User: The target is ribosome-binding factor A from Erwiniaceae.

Target sequence: MEKLFNRSDRIAQELQKKIAAIIQHSLKDPRIKTIITVSEVQVSKDLSYAQIFVSFLESDNNEKVKKKITILNRASSYIRKLLCKRMKLRIVPNIIFHHDDSFLKGNKISCILENLTKKE

Starting minibinder: SIMAYYRLANLYRGQARLLRRKRRKAIRVLRRLERAPPSPRDQRKIRMLRRAIRMAKAIIAKHERHIRNLERVIRALQ

Here is the predicted structure of the unmutated complex.
Amino acid sequence: MEKLFNRSDRIAQELQKKIAAIIQHSLKDPRIKTIITVSEVQVSKDLSYAQIFVSFLESDNNEKVKKKITILNRASSYIRKLLCKRMKLRIVPNIIFHHDDSFLKGNKISCILENLTKKE
Amino acid sequence: SIMAYYRLANLYRGQARLLRRKRRKAIRVLRRLERAPPSPRDQRKIRMLRRAIRMAKAIIAKHERHIRNLERVIRALQ
């Protein structure tokens, strides 16, 4: 049985493919001149908002990460305009950026798994 | 530079590989505990193992998405 993707899923897939390159090539702010990657995009069913989860090459302290996220969110309208031009979409959601702490969580889970499986 | 993208992708690959190895070992330990009559200590350990195994799977999946995105960017820069 074949199931059609809803429009929010299609928009999320396109955003995940394109948004890192737009940030890297189009934003000139030196504070976000770093390598970024996107793990997840969540688009609301009414297509009004997109939650973008990002990680940075330099996982510096919490303050540097928060500052970079703040800068991205301040630029969200500009990033949305660039997305409208590059994605043939009539409706592009408002963009909200969040930090993805999965590498830090991975370290924690690695330690938990090790402790649970060591012999005593 | 393009090398920085490779370095970040390799960090995610390394942690994903480590998590897969530890997760497989944890699944084996879980299966052994589930075969025996469970003590209260074993019941708690079984719950902790199940949770950690699920969380590891979720983190591995996130790493695989990060790696795919980084490889896409690398290809675009070449």

All structures and binding effects discussed here are predicted, not measured.

What does the double swap Q15H and L19K do?

Advisor: It leaves predicted binding about the same. In the binder's first helix, Q15 lies against the target's F103 and G106 and hydrogen bonds to N107 and the F103 backbone, whereas histidine only touches F103. L19K trades the target's I109 and S110 for G106, and binder K22 loses its hydrogen bond to S110. The contacts don't explain why these losses are tolerated. The starting design remains the running best.

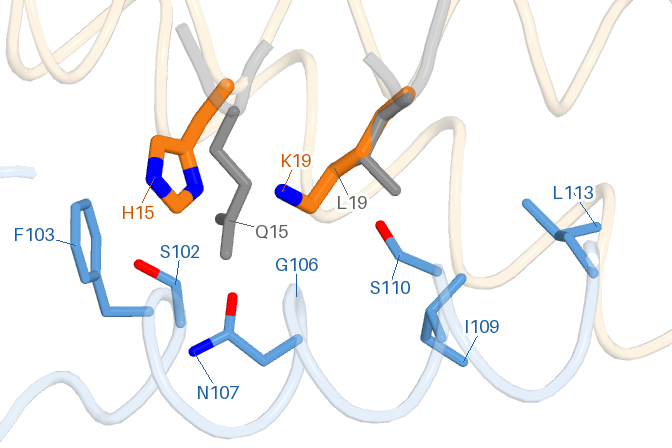
Q15H and L19K near target F103, G106, N107, I109 and S110, with old side chains gray, new ones orange and target residues blue. Only one of the repeated predictions is pictured each time, with dashes for its possible hydrogen bonds; only those that persist from model to model count as bonds in the text.

User: How about R65V, in the second helix?

Advisor: This swap is computed to be neutral and is not kept. The arginine rests against the target's S39, while valine has no lasting contact, which suggests that this interaction contributes little.

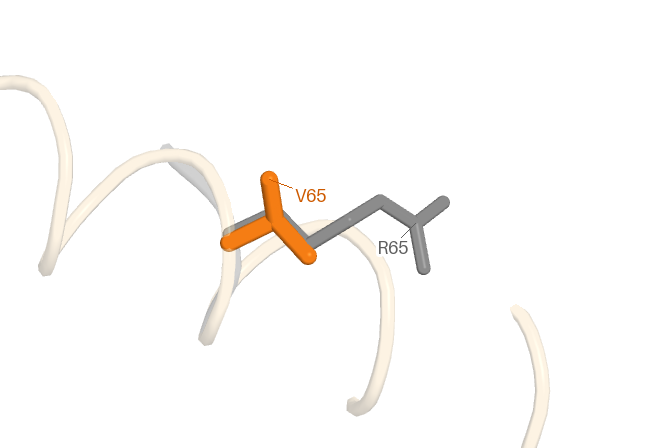
R65V, with the old binder laid onto the new pose and no target residue near enough to draw.

User: What happens with L8Q and Y12F in the first helix?

Advisor: Together they are predicted to boost binding greatly, and this mutant becomes the running best. L8 touches only the target's L57, while glutamine also reaches T37 and S55. Y12F removes a hydroxyl and its hydrogen bond to target S55 but keeps a ring against F103. Binder Y5 gains contact with target T37 and a hydrogen bond to the V38 backbone, and binder R7 meets target L57. Glutamine may suit these partly polar strands better than leucine, though neither swap can be credited alone.

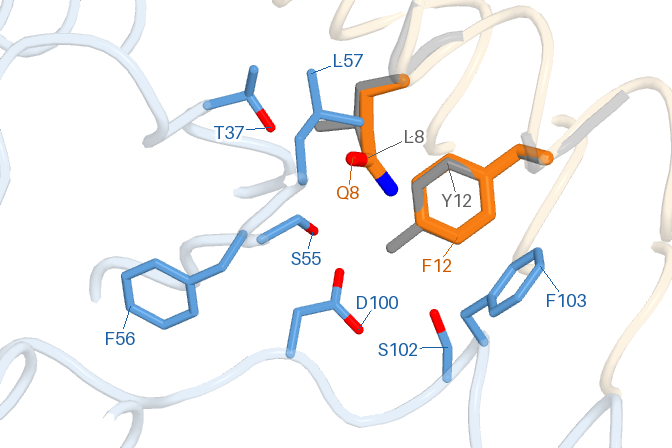
L8Q and Y12F near target T37, S55, L57 and F103, with the old binder laid onto the new pose.

User: On that background, what about Q8L with H66R?

Advisor: Predicted binding hardly moves, so the running best stands. Leucine keeps the target's S55 and L57 but loses T37. In the second helix, arginine replaces the histidine's hydrogen bond to target D100 with salt bridges to E40 and D100. Either a gain offsets a loss, or neither swap matters much.

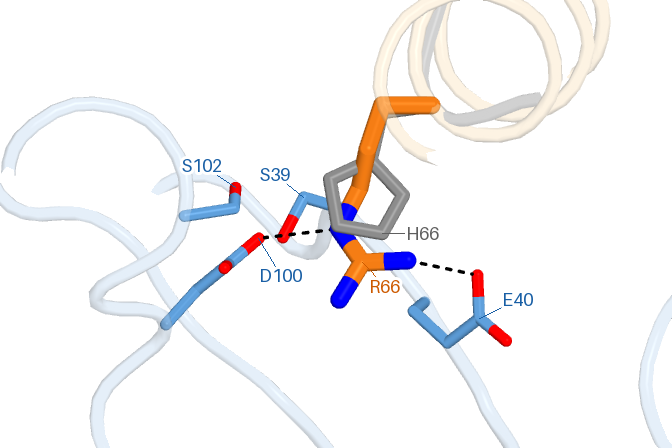
H66R beside target S39, E40, D100 and S102.

User: And Q8E alone?

Advisor: That mutant is a poorer predicted binder, so Q8 stays. Glutamate hydrogen bonds to the target's S55 and still meets L57, but leaves T37. Binder Y5 loses its bond to the target's V38 backbone, and binder R7 comes away from L57. Since glutamate and glutamine are similar in size, the negative charge is a likely cause.

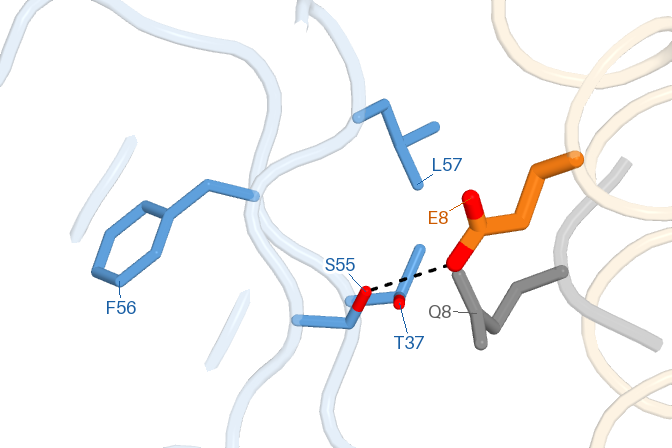
Q8E with target T37, S55, F56 and L57.

User: How does A4E fare, near the start of the first helix?

Advisor: It is computed to be strongly unfavorable and is dropped. Alanine only grazes the target's T37 and L57, whereas glutamate settles against I35. Neighboring binder Y5 loses target A20, T37 and its V38 backbone bond. Placing a carboxylate beside a hydrophobic side chain may be costly enough to unseat this end of the helix.

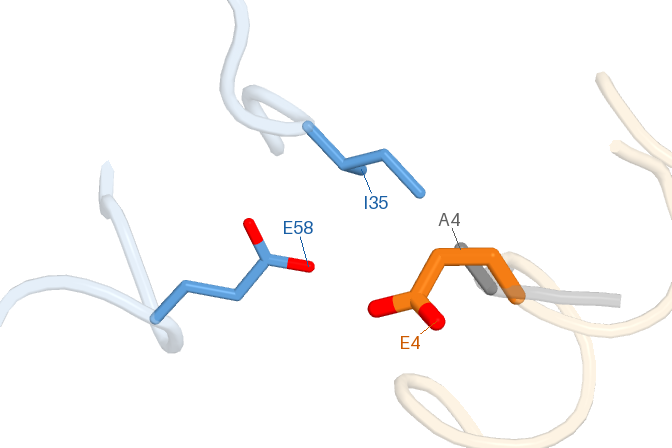
A4E near target I35 and E58, with the old binder laid onto the new pose.

User: What do F12M and K62H do together?

Advisor: They are predicted to diminish binding, and neither is carried forward. Methionine only brushes the target's F103, where phenylalanine sits snugly. In the second helix, histidine keeps the lysine's contact with target S102 and adds hydrogen bonds to D100 and S102, but binder Y5 again loses its backbone bond. The missing aromatic contact may outweigh the new bonds, although the swaps cannot be separated here.

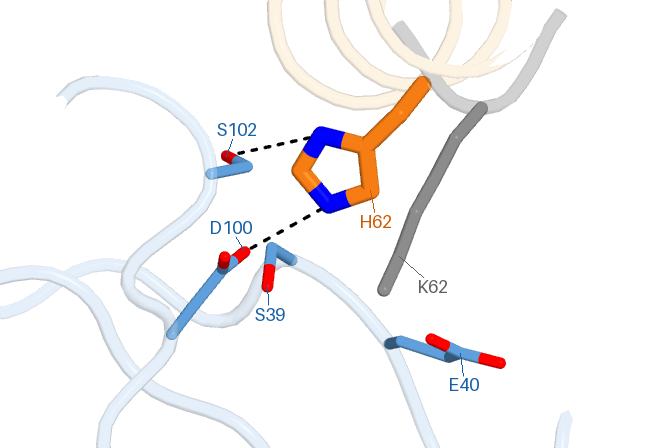
K62H near target S39, E40, D100 and S102.

User: What about A56I, in the second helix?

Advisor: This mutant is a much poorer predicted binder and is set aside. Alanine scarcely reaches the target's I109 and L113, while isoleucine presses against both. Far along the interface, binder Y5 loses target A20, T37 and the V38 backbone bond. The extra bulk may shift the whole binder, so that a good local match costs contacts elsewhere.

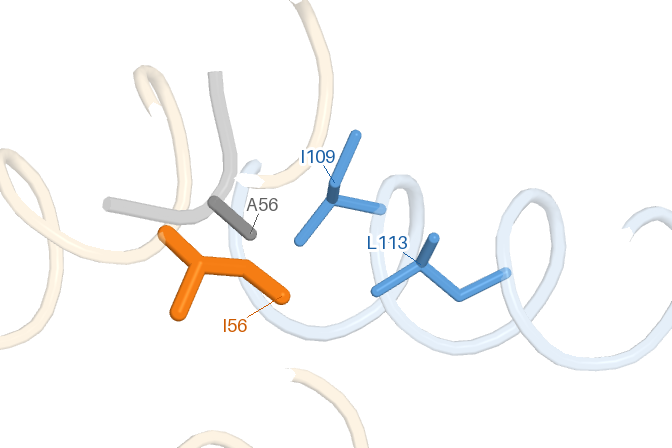
A56I facing target I109 and L113.

User: What is the effect of A4H?

Advisor: It is predicted to boost binding, and it joins L8Q and Y12F in the running best. Where alanine makes only glancing contact, histidine nestles among the target's T34, I35, T37 and L57 and hydrogen bonds to Q24 and the I36 backbone. A mostly uncharged ring with polar nitrogens seems to suit this mixed patch in a way glutamate does not.

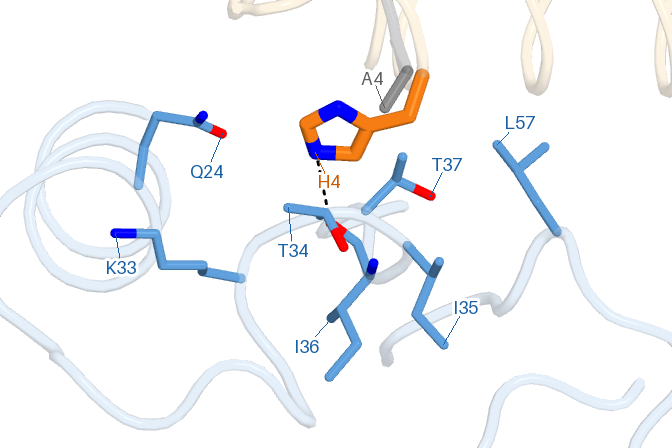
A4H among target Q24, T34, I35, I36, T37 and L57.

User: How do L11F and F12V compare with that?

Advisor: The pair is computed to be highly unfavorable, so L11 and F12 stay. Both first-helix positions touch the target's F103 before and after. However, binder H4 loses target T34 and its I36 backbone bond, and binder S1 loses its bond to target Q24. Moving the ring one position earlier may disturb how the helix sits, though either swap could be responsible.

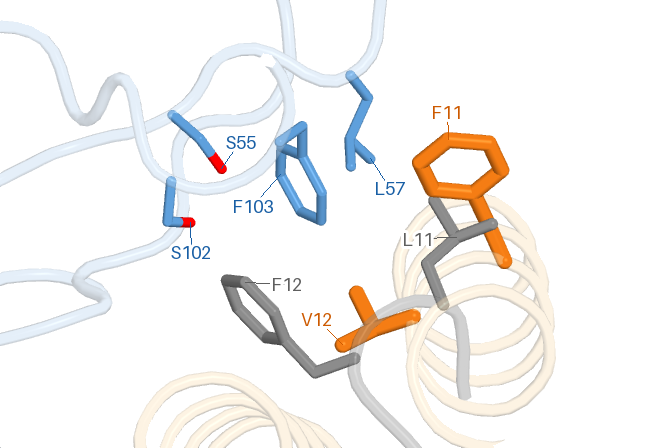
L11F and F12V near target S55, L57, S102 and F103.

User: And A56V?

Advisor: Predicted binding is essentially unchanged, and alanine is retained. Valine makes fuller contact with the target's I109 and L113, while binder I59 gains target K105 and I109 and binder K62 loses target S102. Taken with A56I, this suggests room for valine but not for the slightly larger isoleucine, and no reward for filling the gap.

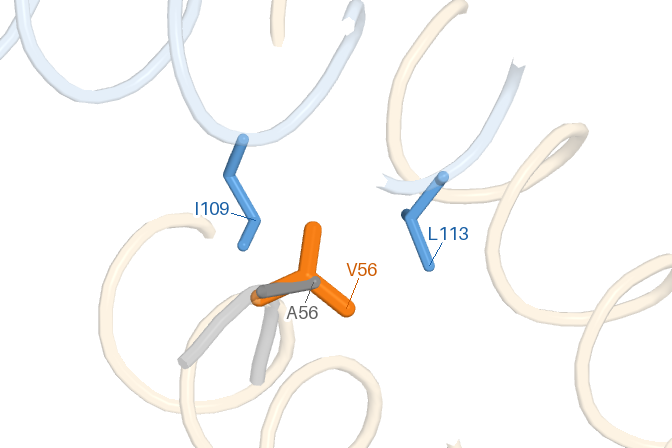
A56V facing target I109 and L113.

User: What comes of Y5A with N69W?

Advisor: These swaps are predicted to diminish binding sharply and are not kept. Alanine gives up the tyrosine's contact with target T37 and its V38 backbone bond. Late in the second helix, tryptophan still touches target Q16, but the hydrogen bonds that N69 makes to Q16 and the S39 backbone disappear. Binder H4 and R7 lose contacts too. Y5 plausibly anchors its neighbors, but the tryptophan's bulk may also contribute.

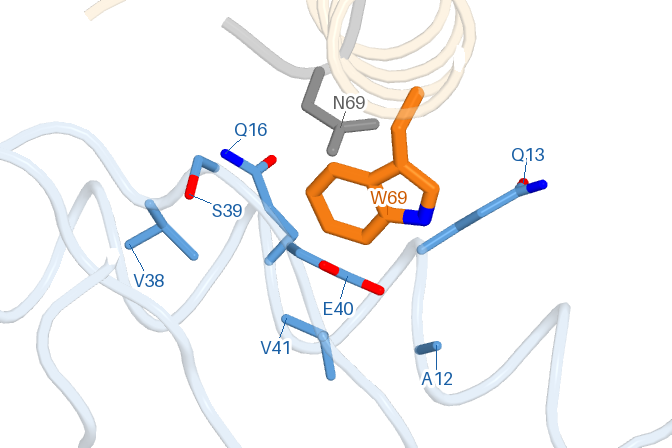
N69W near target Q13, Q16, V38, S39 and E40.

User: What does Q15I do in the first helix?

Advisor: It gives a comparable predicted binder, leaving the running best as it is. Isoleucine lies against the target's F103, G106 and N107 without the glutamine's hydrogen bonds. Those bonds appear dispensable, as the mutant containing Q15H also suggests.

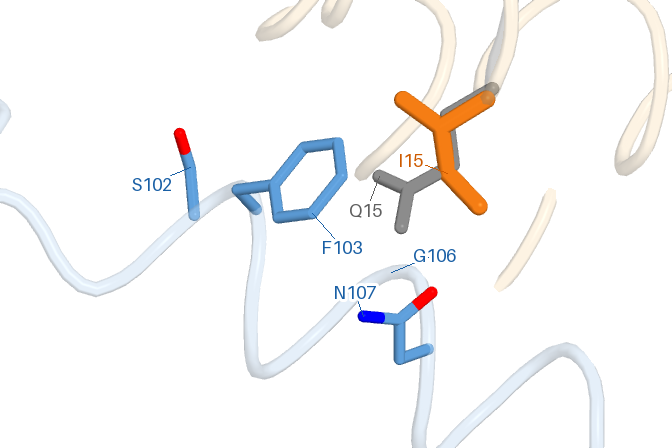
Q15I beside target S102, F103, G106 and N107.

User: How about N69V?

Advisor: The swap is computed to be neutral, and N69 stays. Valine touches the target's Q16 and S39 but forms none of the asparagine's hydrogen bonds. Their loss alone is therefore unlikely to explain the result for Y5A with N69W, which points to the missing tyrosine, the large tryptophan or both.

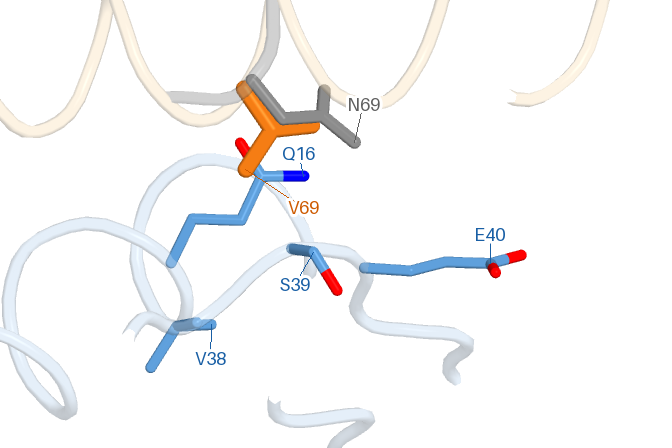
N69V with target Q16, V38, S39 and E40.

User: And K45G, early in the second helix?

Advisor: It makes no clear difference to predicted binding and is not adopted. Lysine leans on the target's L116 and hydrogen bonds to its backbone, while glycine makes no stable contact. This interaction at the edge of the interface probably adds little.

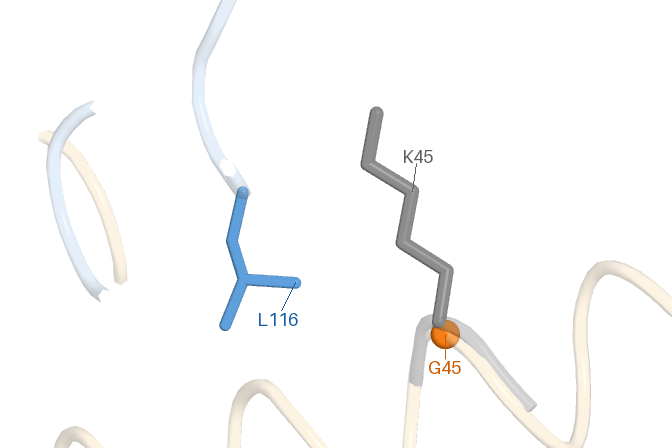
K45G near target L116.

User: What happens with A52V?

Advisor: Predicted binding stays level, so the running best keeps its alanine. That second-helix residue touches the target's L113, and valine extends to I112 and L116 as well. The contacts don't show why this broader hydrophobic coverage brings no gain.

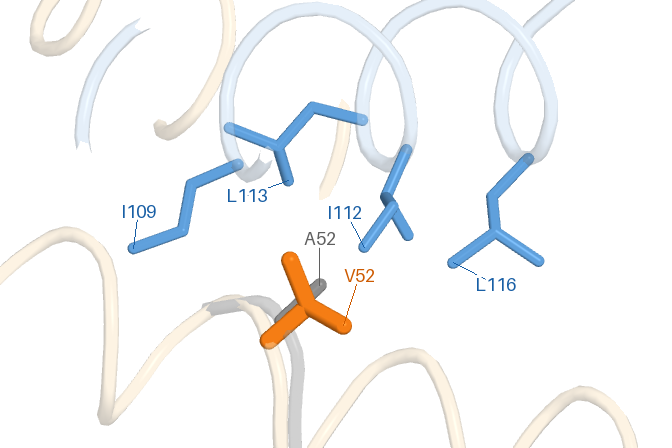
A52V facing target I109, I112, L113 and L116.

User: Which design is best overall, and what does this target want from a binder?

Advisor: The best mutant carries A4H, L8Q and Y12F. It is a far better predicted binder than the start, and its interface is modelled with confidence.

Final sequence: SIMHYYRQANLFRGQARLLRRKRRKAIRVLRRLERAPPSPRDQRKIRMLRRAIRMAKAIIAKHERHIRNLERVIRALQ

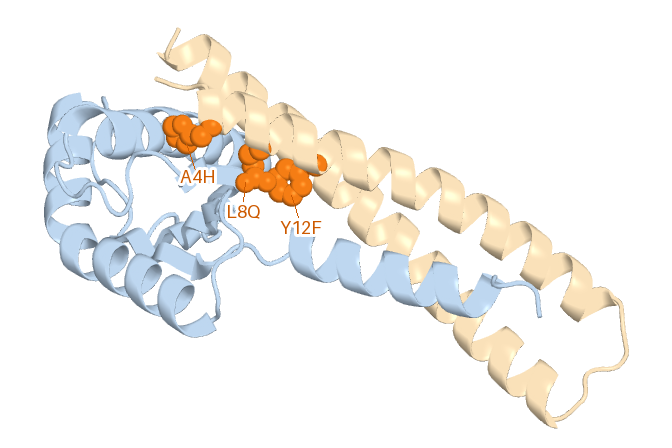
The whole final complex, with the target pale blue, the binder pale orange and the side chains of A4H, L8Q and Y12F as orange spheres.

The predictions favor a close fit between the early part of the binder's first helix and the target's T37, S55, L57 and F103. At binder position 4 they favor histidine, which offers both a ring surface and hydrogen bonds, and at position 8 an uncharged side chain such as glutamine. They also support tyrosine at 5, bonded to the target's V38 backbone, and phenylalanine at 12, against target F103, although the swaps at both positions come only in pairs.

Binder positions 15, 19, 45, 52, 65, 66 and 69 each tolerate at least one alternative, and extra hydrophobic contact with the target's I109 to L116 stretch brings no predicted benefit. The predictions favor avoiding glutamate at binder positions 4 and 8, keeping position 56 no larger than valine, and preserving the aromatic rings at 5 and 12.